Side-chain chemistry of a minibinder against a SiaC family protein

A binder at this site must cover a largely helical surface on which aromatic and aliphatic groups lie among lysines and polar side chains. The chemical problem is to shield the nonpolar patches from water while leaving the neighbouring charges solvated or paired. The target is a SiaC family regulatory phosphoprotein domain-containing protein from Bacteroidota, possibly represented here by a single domain, and the binder has 68 residues.

Target sequence: MESLLIQNTEDTPQIDFDLGTGIFSISGRSLPENAIEFYMPILEWIEKVLSETSDKTFVFEIKLEYFNTASSKQLAKMLLMIEKYNDLHNITIRWCYEKEDNDMLVSGNQYSKFLKLKFEFLEY

Starting binder sequence: SEEWAKLTIEEKVAVLREEKGGKPLTEQDLIDLFLDQLADKAGNLTEEVIDDVESEVQAIAAYIEAHQ

The two are predicted to dock like this:
Amino acid sequence: MESLLIQNTEDTPQIDFDLGTGIFSISGRSLPENAIEFYMPILEWIEKVLSETSDKTFVFEIKLEYFNTASSKQLAKMLLMIEKYNDLHNITIRWCYEKEDNDMLVSGNQYSKFLKLKFEFLEY
Amino acid sequence: SEEWAKLTIEEKVAVLREEKGGKPLTEQDLIDLFLDQLADKAGNLTEEVIDDVESEVQAIAAYIEAHQ
């Protein structure tokens, strides 16, 4: 397996999933024209890594300035899939929100309410 | 909730607008609705449930676009 690097655009986030550090970062803005198409290879990559390894420590860093409704569904599907492997690894969801971005903080808390993943909230 | 599920799309939009003091609904309001509906189904979440909740939110969004 190789690390996954996808360059951001104005409307799609940067994907920087580094196998060497175990830090898997999604950052920027998420308004893809086709959210399923954008996120599908990302979800496939994550599941392959999590299913083919065990006893690893991974941090999923979600550092989004903004995401639209279509992306919110893909994030929910991604996090639910990650939860399937929570017993095999030490997984932390690091939800990053800008100072004064109450909507992003609320969204992160909403995700944490229906998932059994460990959330860490980080202001930046 | 059981009361929410019995509402028509028009009635759901009216409830949401009332919660905002009559102001137009925003995309963030739709995201909040989506995530709140998933939280109500915690413990029973599957991809199918996520898809069903999203379909309802999209129907609400379409109604708003047509009438707002």

All structures are computed, and every effect on binding is a judgement drawn from a model's assessment of the interface rather than a measurement.

At the outset, the binder's third helix lays Ile31, Phe34, Leu35 and Leu38 across the target, from the loop at Phe67 to the helix bearing Phe114. The binder's following loop contributes Ala42 and Leu45, and its fourth helix faces target Lys73 and Lys77. Each candidate is made from, and compared with, the best design so far, called the working design.

The first candidate, p.Leu35Lys, ranks much lower than the starting design. Binder Leu35 rests against target Ser107, Gln110, Tyr111 and Phe114, whereas the lysine variant cannot be placed reliably on the target. One plausible cost is the burial of a charge in a partly aromatic recess with no acid to pair it.

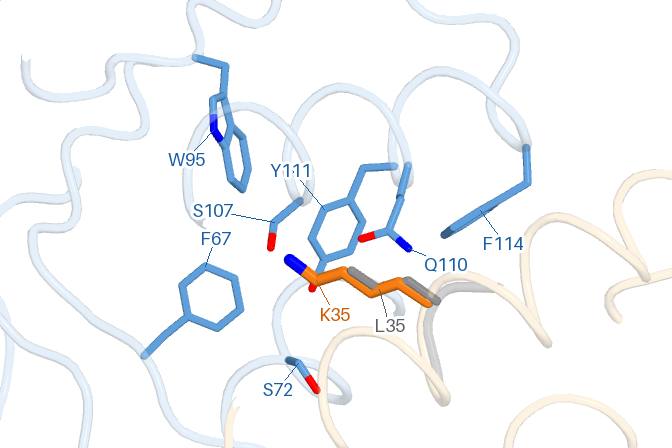
The change p.Leu35Lys, overlaid on the earlier pose near target Ser107, Gln110, Tyr111 and Phe114, with the old side chain gray, the new one orange and target residues blue. Throughout, dashed lines are the polar contacts of just the one model drawn; the text goes by what most predictions agree on, which may be fewer bonds.

With p.Ala39Val, predicted affinity increases. Binder Ala39 only grazes target Phe114, but valine lies against Gln110 and Lys113, probably covering the nonpolar stems of these long side chains. This appears to outweigh the loss of a hydrogen bond between binder Gln28 and target Ser107. Val39 enters the working design.

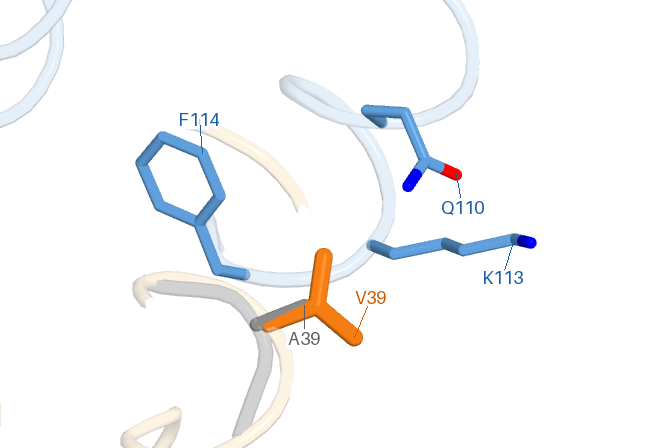
The change p.Ala39Val beside target Gln110, Lys113 and Phe114.

Predicted binding is far weaker with p.Glu54Arg. Binder Glu54 lies along target Lys73 and forms a salt bridge with it, and with arginine no dependable complex emerges. The change sets one positive charge against another, so repulsion is a likely contributor.

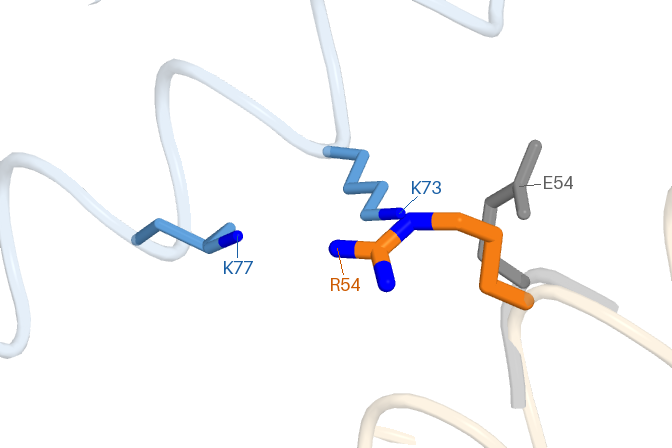
The change p.Glu54Arg, overlaid on the earlier pose near target Lys73 and Lys77.

The pair p.Glu27Lys + p.Glu47Gln is predicted to impair binding severely. In the working design, binder Glu27 touches target Asn68 and hydrogen-bonds to Thr69, including its backbone, while binder Glu47 forms a salt bridge with target Lys77. The variant's position on the target is uncertain. Lysine cannot accept hydrogen bonds as a carboxylate does, and glutamine carries no charge, but the two effects cannot be separated.

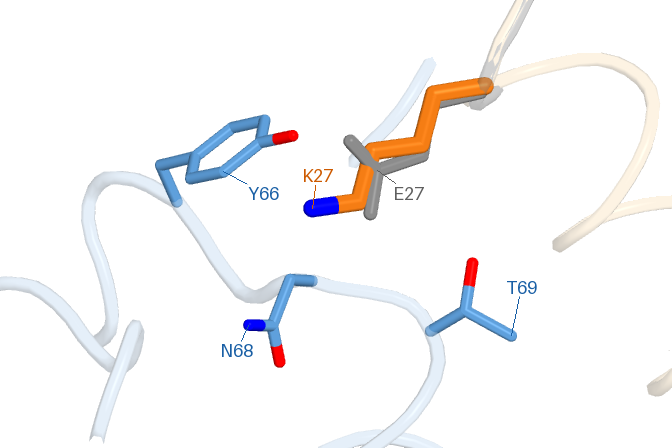
The change p.Glu27Lys, overlaid on the earlier pose near target Tyr66, Asn68 and Thr69.

The candidate p.Ile50Tyr ranks far lower. Binder Ile50 fits against target Ala76, Lys77 and Leu80, and the model finds no convincing arrangement once tyrosine replaces it. A long, rigid ring may be too much for the space between these helices.

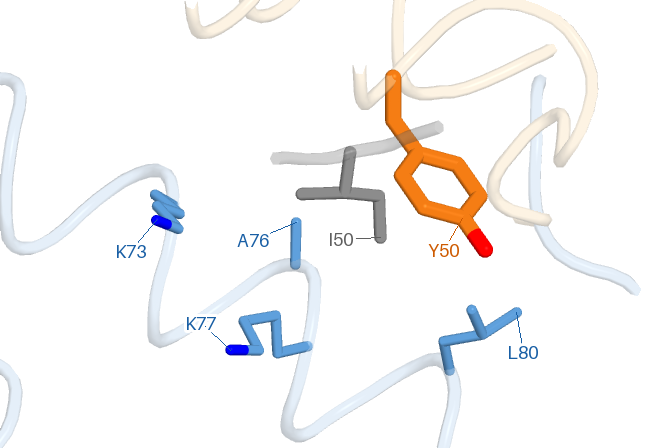
The change p.Ile50Tyr, overlaid on the earlier pose near target Lys73, Ala76, Lys77 and Leu80.

For p.Leu35Tyr, predicted affinity decreases sharply. Leucine's contacts with target Ser107, Gln110 and Tyr111 give way to an unreliable placement of the binder. Since tyrosine is uncharged, charge cannot be the whole difficulty at this position, and the recess seems to discriminate by size or shape too.

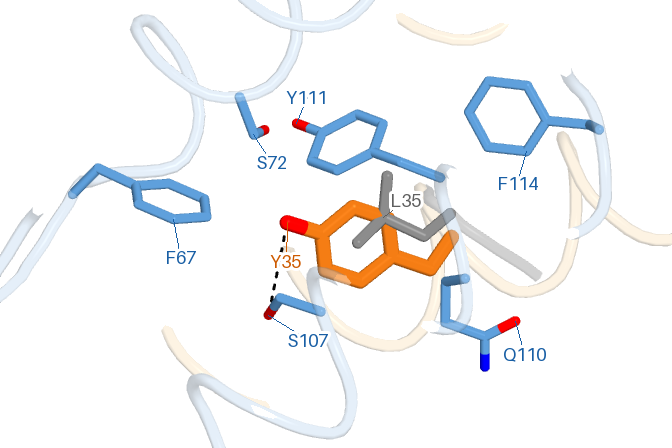
The change p.Leu35Tyr among target Phe67, Ser72, Ser107, Gln110, Tyr111 and Phe114.

The change p.Glu54Asp is predicted to be highly damaging. Glutamate's salt bridge with target Lys73 has no trustworthy counterpart, because the variant's docking is unresolved. Aspartate keeps the charge on a side chain one carbon shorter, so reach may matter in this particular design, although the contacts do not establish the cause.

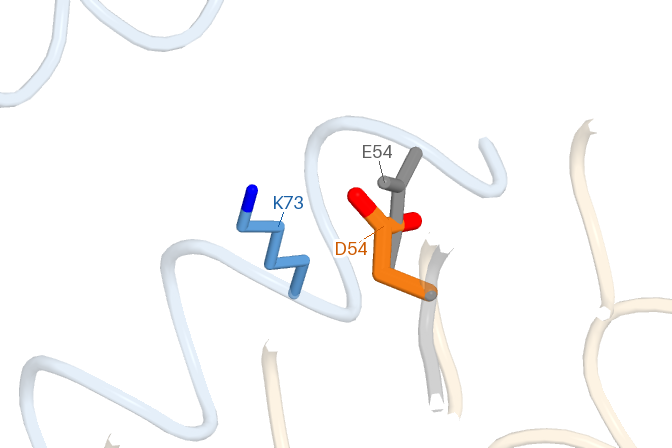
The change p.Glu54Asp, overlaid on the earlier pose near target Lys73.

Together, p.Glu27Ser + p.Leu35Ile make predicted binding much weaker. No secure binding mode replaces the one in which binder Glu27 bonds to target Thr69 and binder Leu35 meets target Ser107, Gln110 and Tyr111. Serine may fall short of the loop, and isoleucine, branching nearer the backbone, may fill the recess poorly. Either or both could be responsible.

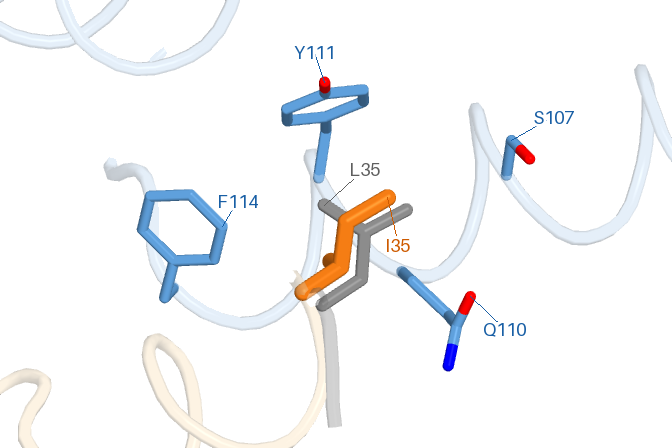
The change p.Leu35Ile beside target Ser107, Gln110, Tyr111 and Phe114.

With p.Ala42Trp, the candidate ranks far below the working design. Alanine and tryptophan both contact target Phe114 from the binder's loop, so the large ring gains no new partner. The contacts leave the drop unexplained, though the loop may have little room for bulk.

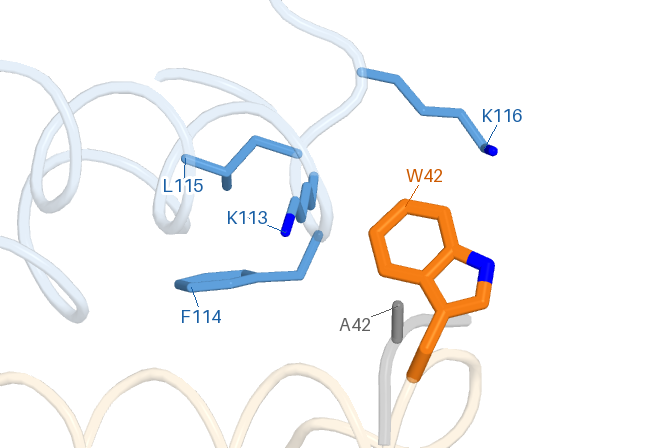
The change p.Ala42Trp near target Lys113, Phe114, Leu115 and Lys116.

A large decrease in predicted affinity follows p.Phe34Val. Binder Phe34 spans target Ser72, Lys73 and Ala76, and with valine the model cannot settle the binder in place. Removing the broad ring probably leaves a gap in the middle of the interface, and may also loosen the binder's own fold.

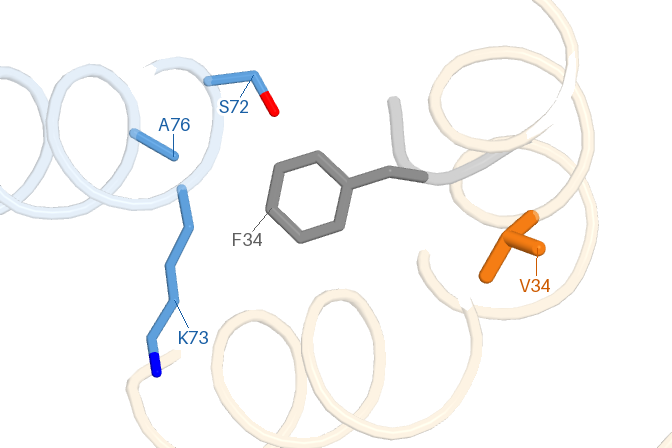
The change p.Phe34Val, overlaid on the earlier pose near target Ser72, Lys73 and Ala76.

The change p.Ala42Met is predicted to impair binding greatly. Methionine retains alanine's contact with target Phe114, but binder Val39 loses touch with target Gln110. A flexible chain thus shares the fate of tryptophan's rigid ring, suggesting that added volume here disturbs the fit nearby.

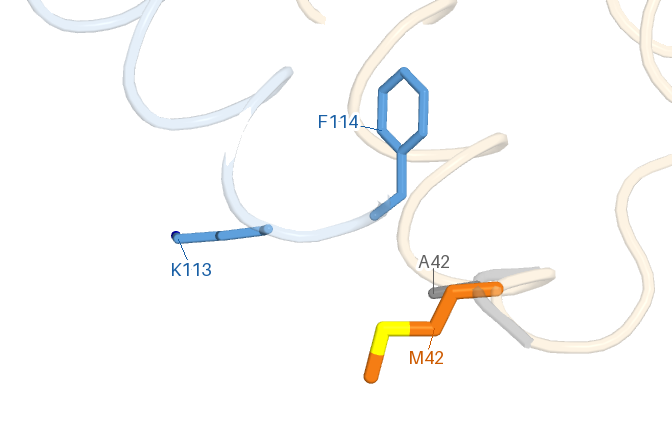
The change p.Ala42Met beside target Lys113 and Phe114.

Predicted binding is much weaker for p.Leu38Asp. Binder Leu38 helps cover target Phe114, and the aspartate variant has no well-defined position on the target. A carboxylate is costly to strip of water, and an aromatic face presumably offers little in return.

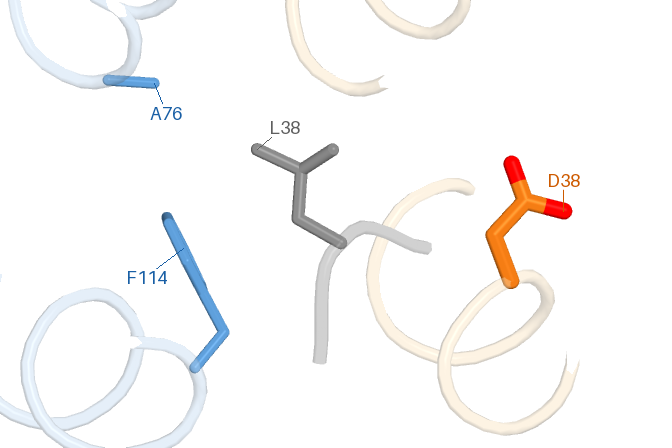
The change p.Leu38Asp, overlaid on the earlier pose near target Ala76 and Phe114.

The combination p.Gln28Lys + p.Val39Tyr ranks lower. Binder Lys28 touches target Asp103, as glutamine does, without forming a salt bridge despite the opposite charges. Binder Tyr39 keeps valine's contact with target Lys113 but not that with Gln110. This loss may explain the decline, but neither change is tested alone, and neither is kept.

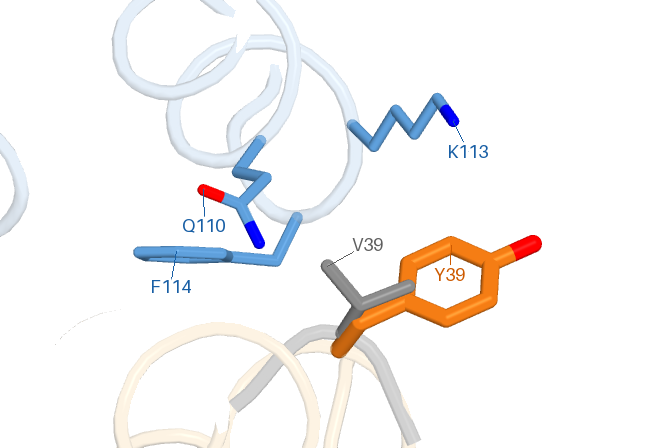
The change p.Val39Tyr near target Gln110, Lys113 and Phe114.

With p.Leu45Val, predicted binding is much stronger. Leucine in this binder loop touches both target Leu80 and Phe114, whereas valine touches only Phe114. The contacts alone do not account for the gain; perhaps the shorter side chain lets the loop and adjoining helices settle with less strain. Val45 joins Val39 in the working design.

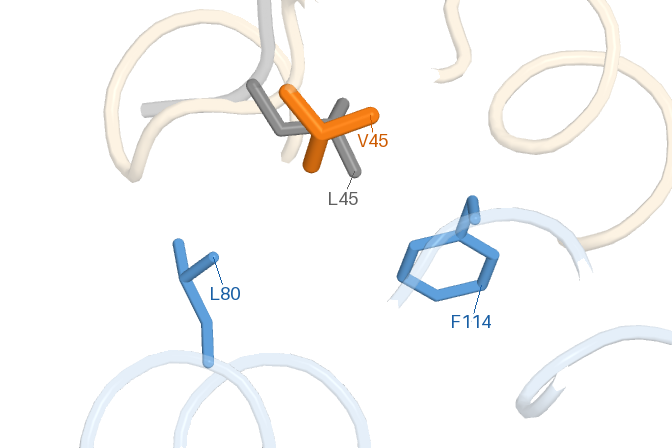
The change p.Leu45Val beside target Leu80 and Phe114.

On this background, p.Leu35Val is predicted to be strongly damaging. Valine keeps leucine's contacts with target Gln110 and Tyr111 but exchanges Ser107 for Phe114. Elsewhere, binder Ala42 parts from target Phe114, and binder Ile50 from target Leu80. These distant losses suggest that the binder shifts, consistent with a recess that suits leucine's particular length and shape.

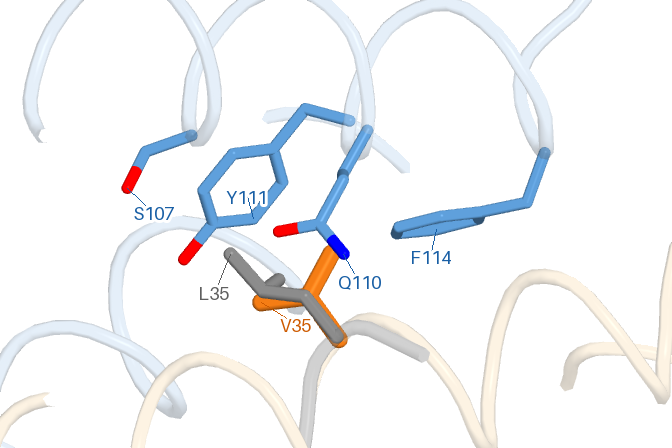
The change p.Leu35Val among target Ser107, Gln110, Tyr111 and Phe114.

The pair p.Asp36Ser + p.Glu54Asp is predicted to improve binding. Binder Asp36 hydrogen-bonds to target Gln110, which serine scarcely reaches, while binder Asp54 preserves glutamate's contact and salt bridge with target Lys73. Aspartate can therefore reach this lysine, although the same change ranks far lower when made alone in the earlier design. Ser36, Val45 or both may account for the difference, and neither member of the pair can be credited separately. Both are carried forward.

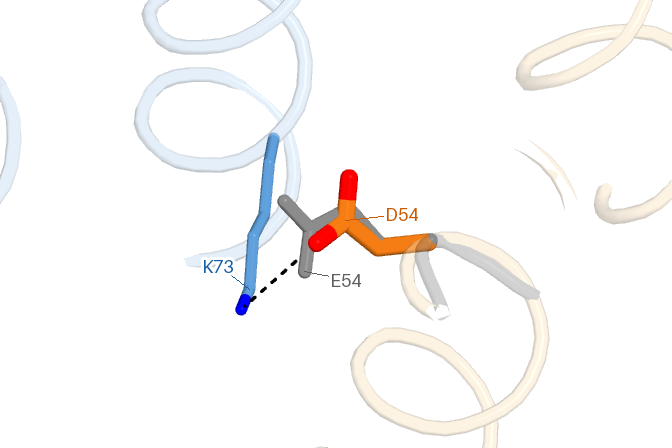
The change p.Glu54Asp beside target Lys73.

The best design overall is thus p.Asp36Ser + p.Ala39Val + p.Leu45Val + p.Glu54Asp. It ranks far higher than the starting design, and its interface is predicted with confidence.

Final binder sequence: SEEWAKLTIEEKVAVLREEKGGKPLTEQDLIDLFLSQLVDKAGNVTEEVIDDVDSEVQAIAAYIEAHQ

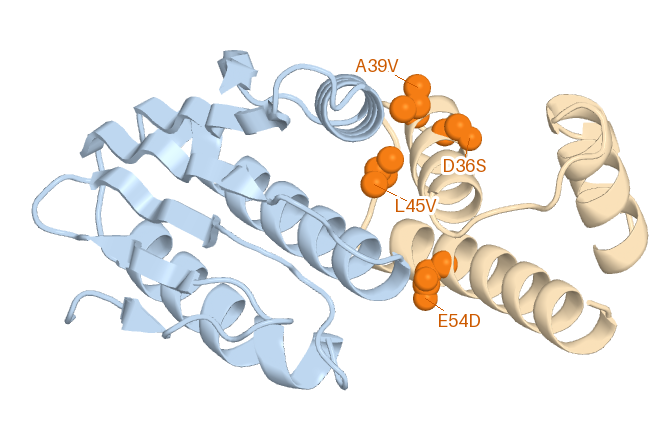
The whole final complex, with the target pale blue, the binder pale orange and the side chains that differ from the start as orange spheres.

The predictions favor a closely fitted nonpolar centre. Binder position 35 is best served by leucine, against target Ser107, Gln110 and Tyr111, with lysine, tyrosine and valine all disfavored. The binder's Phe34 supplies a broad ring over target Ser72, Lys73 and Ala76, its Leu38 a nonpolar cover for target Phe114, and its Ile50 a compact fit against target Ala76, Lys77 and Leu80. Around target Lys113 and Phe114, modest side chains are preferred: valine at binder positions 39 and 45, and alanine at 42.

At the polar margins, the predictions favor an acid at binder position 54 to meet target Lys73, with the better length depending on the surrounding sequence. Binder Glu27 appears worth keeping for its hydrogen bonds to target Thr69, though it is only ever changed in pairs, while the hydrogen bond from position 36 seems dispensable. Binder Ile31, against target Phe67 to Thr69 and Ser72, and binder Asp51, paired with target Lys73 and Lys77, also contribute contacts but remain untested. The features to avoid are charge within the nonpolar centre, a positive side chain facing target Lys73, added bulk at binder positions 42 and 50, and shortened side chains at 34 and 35.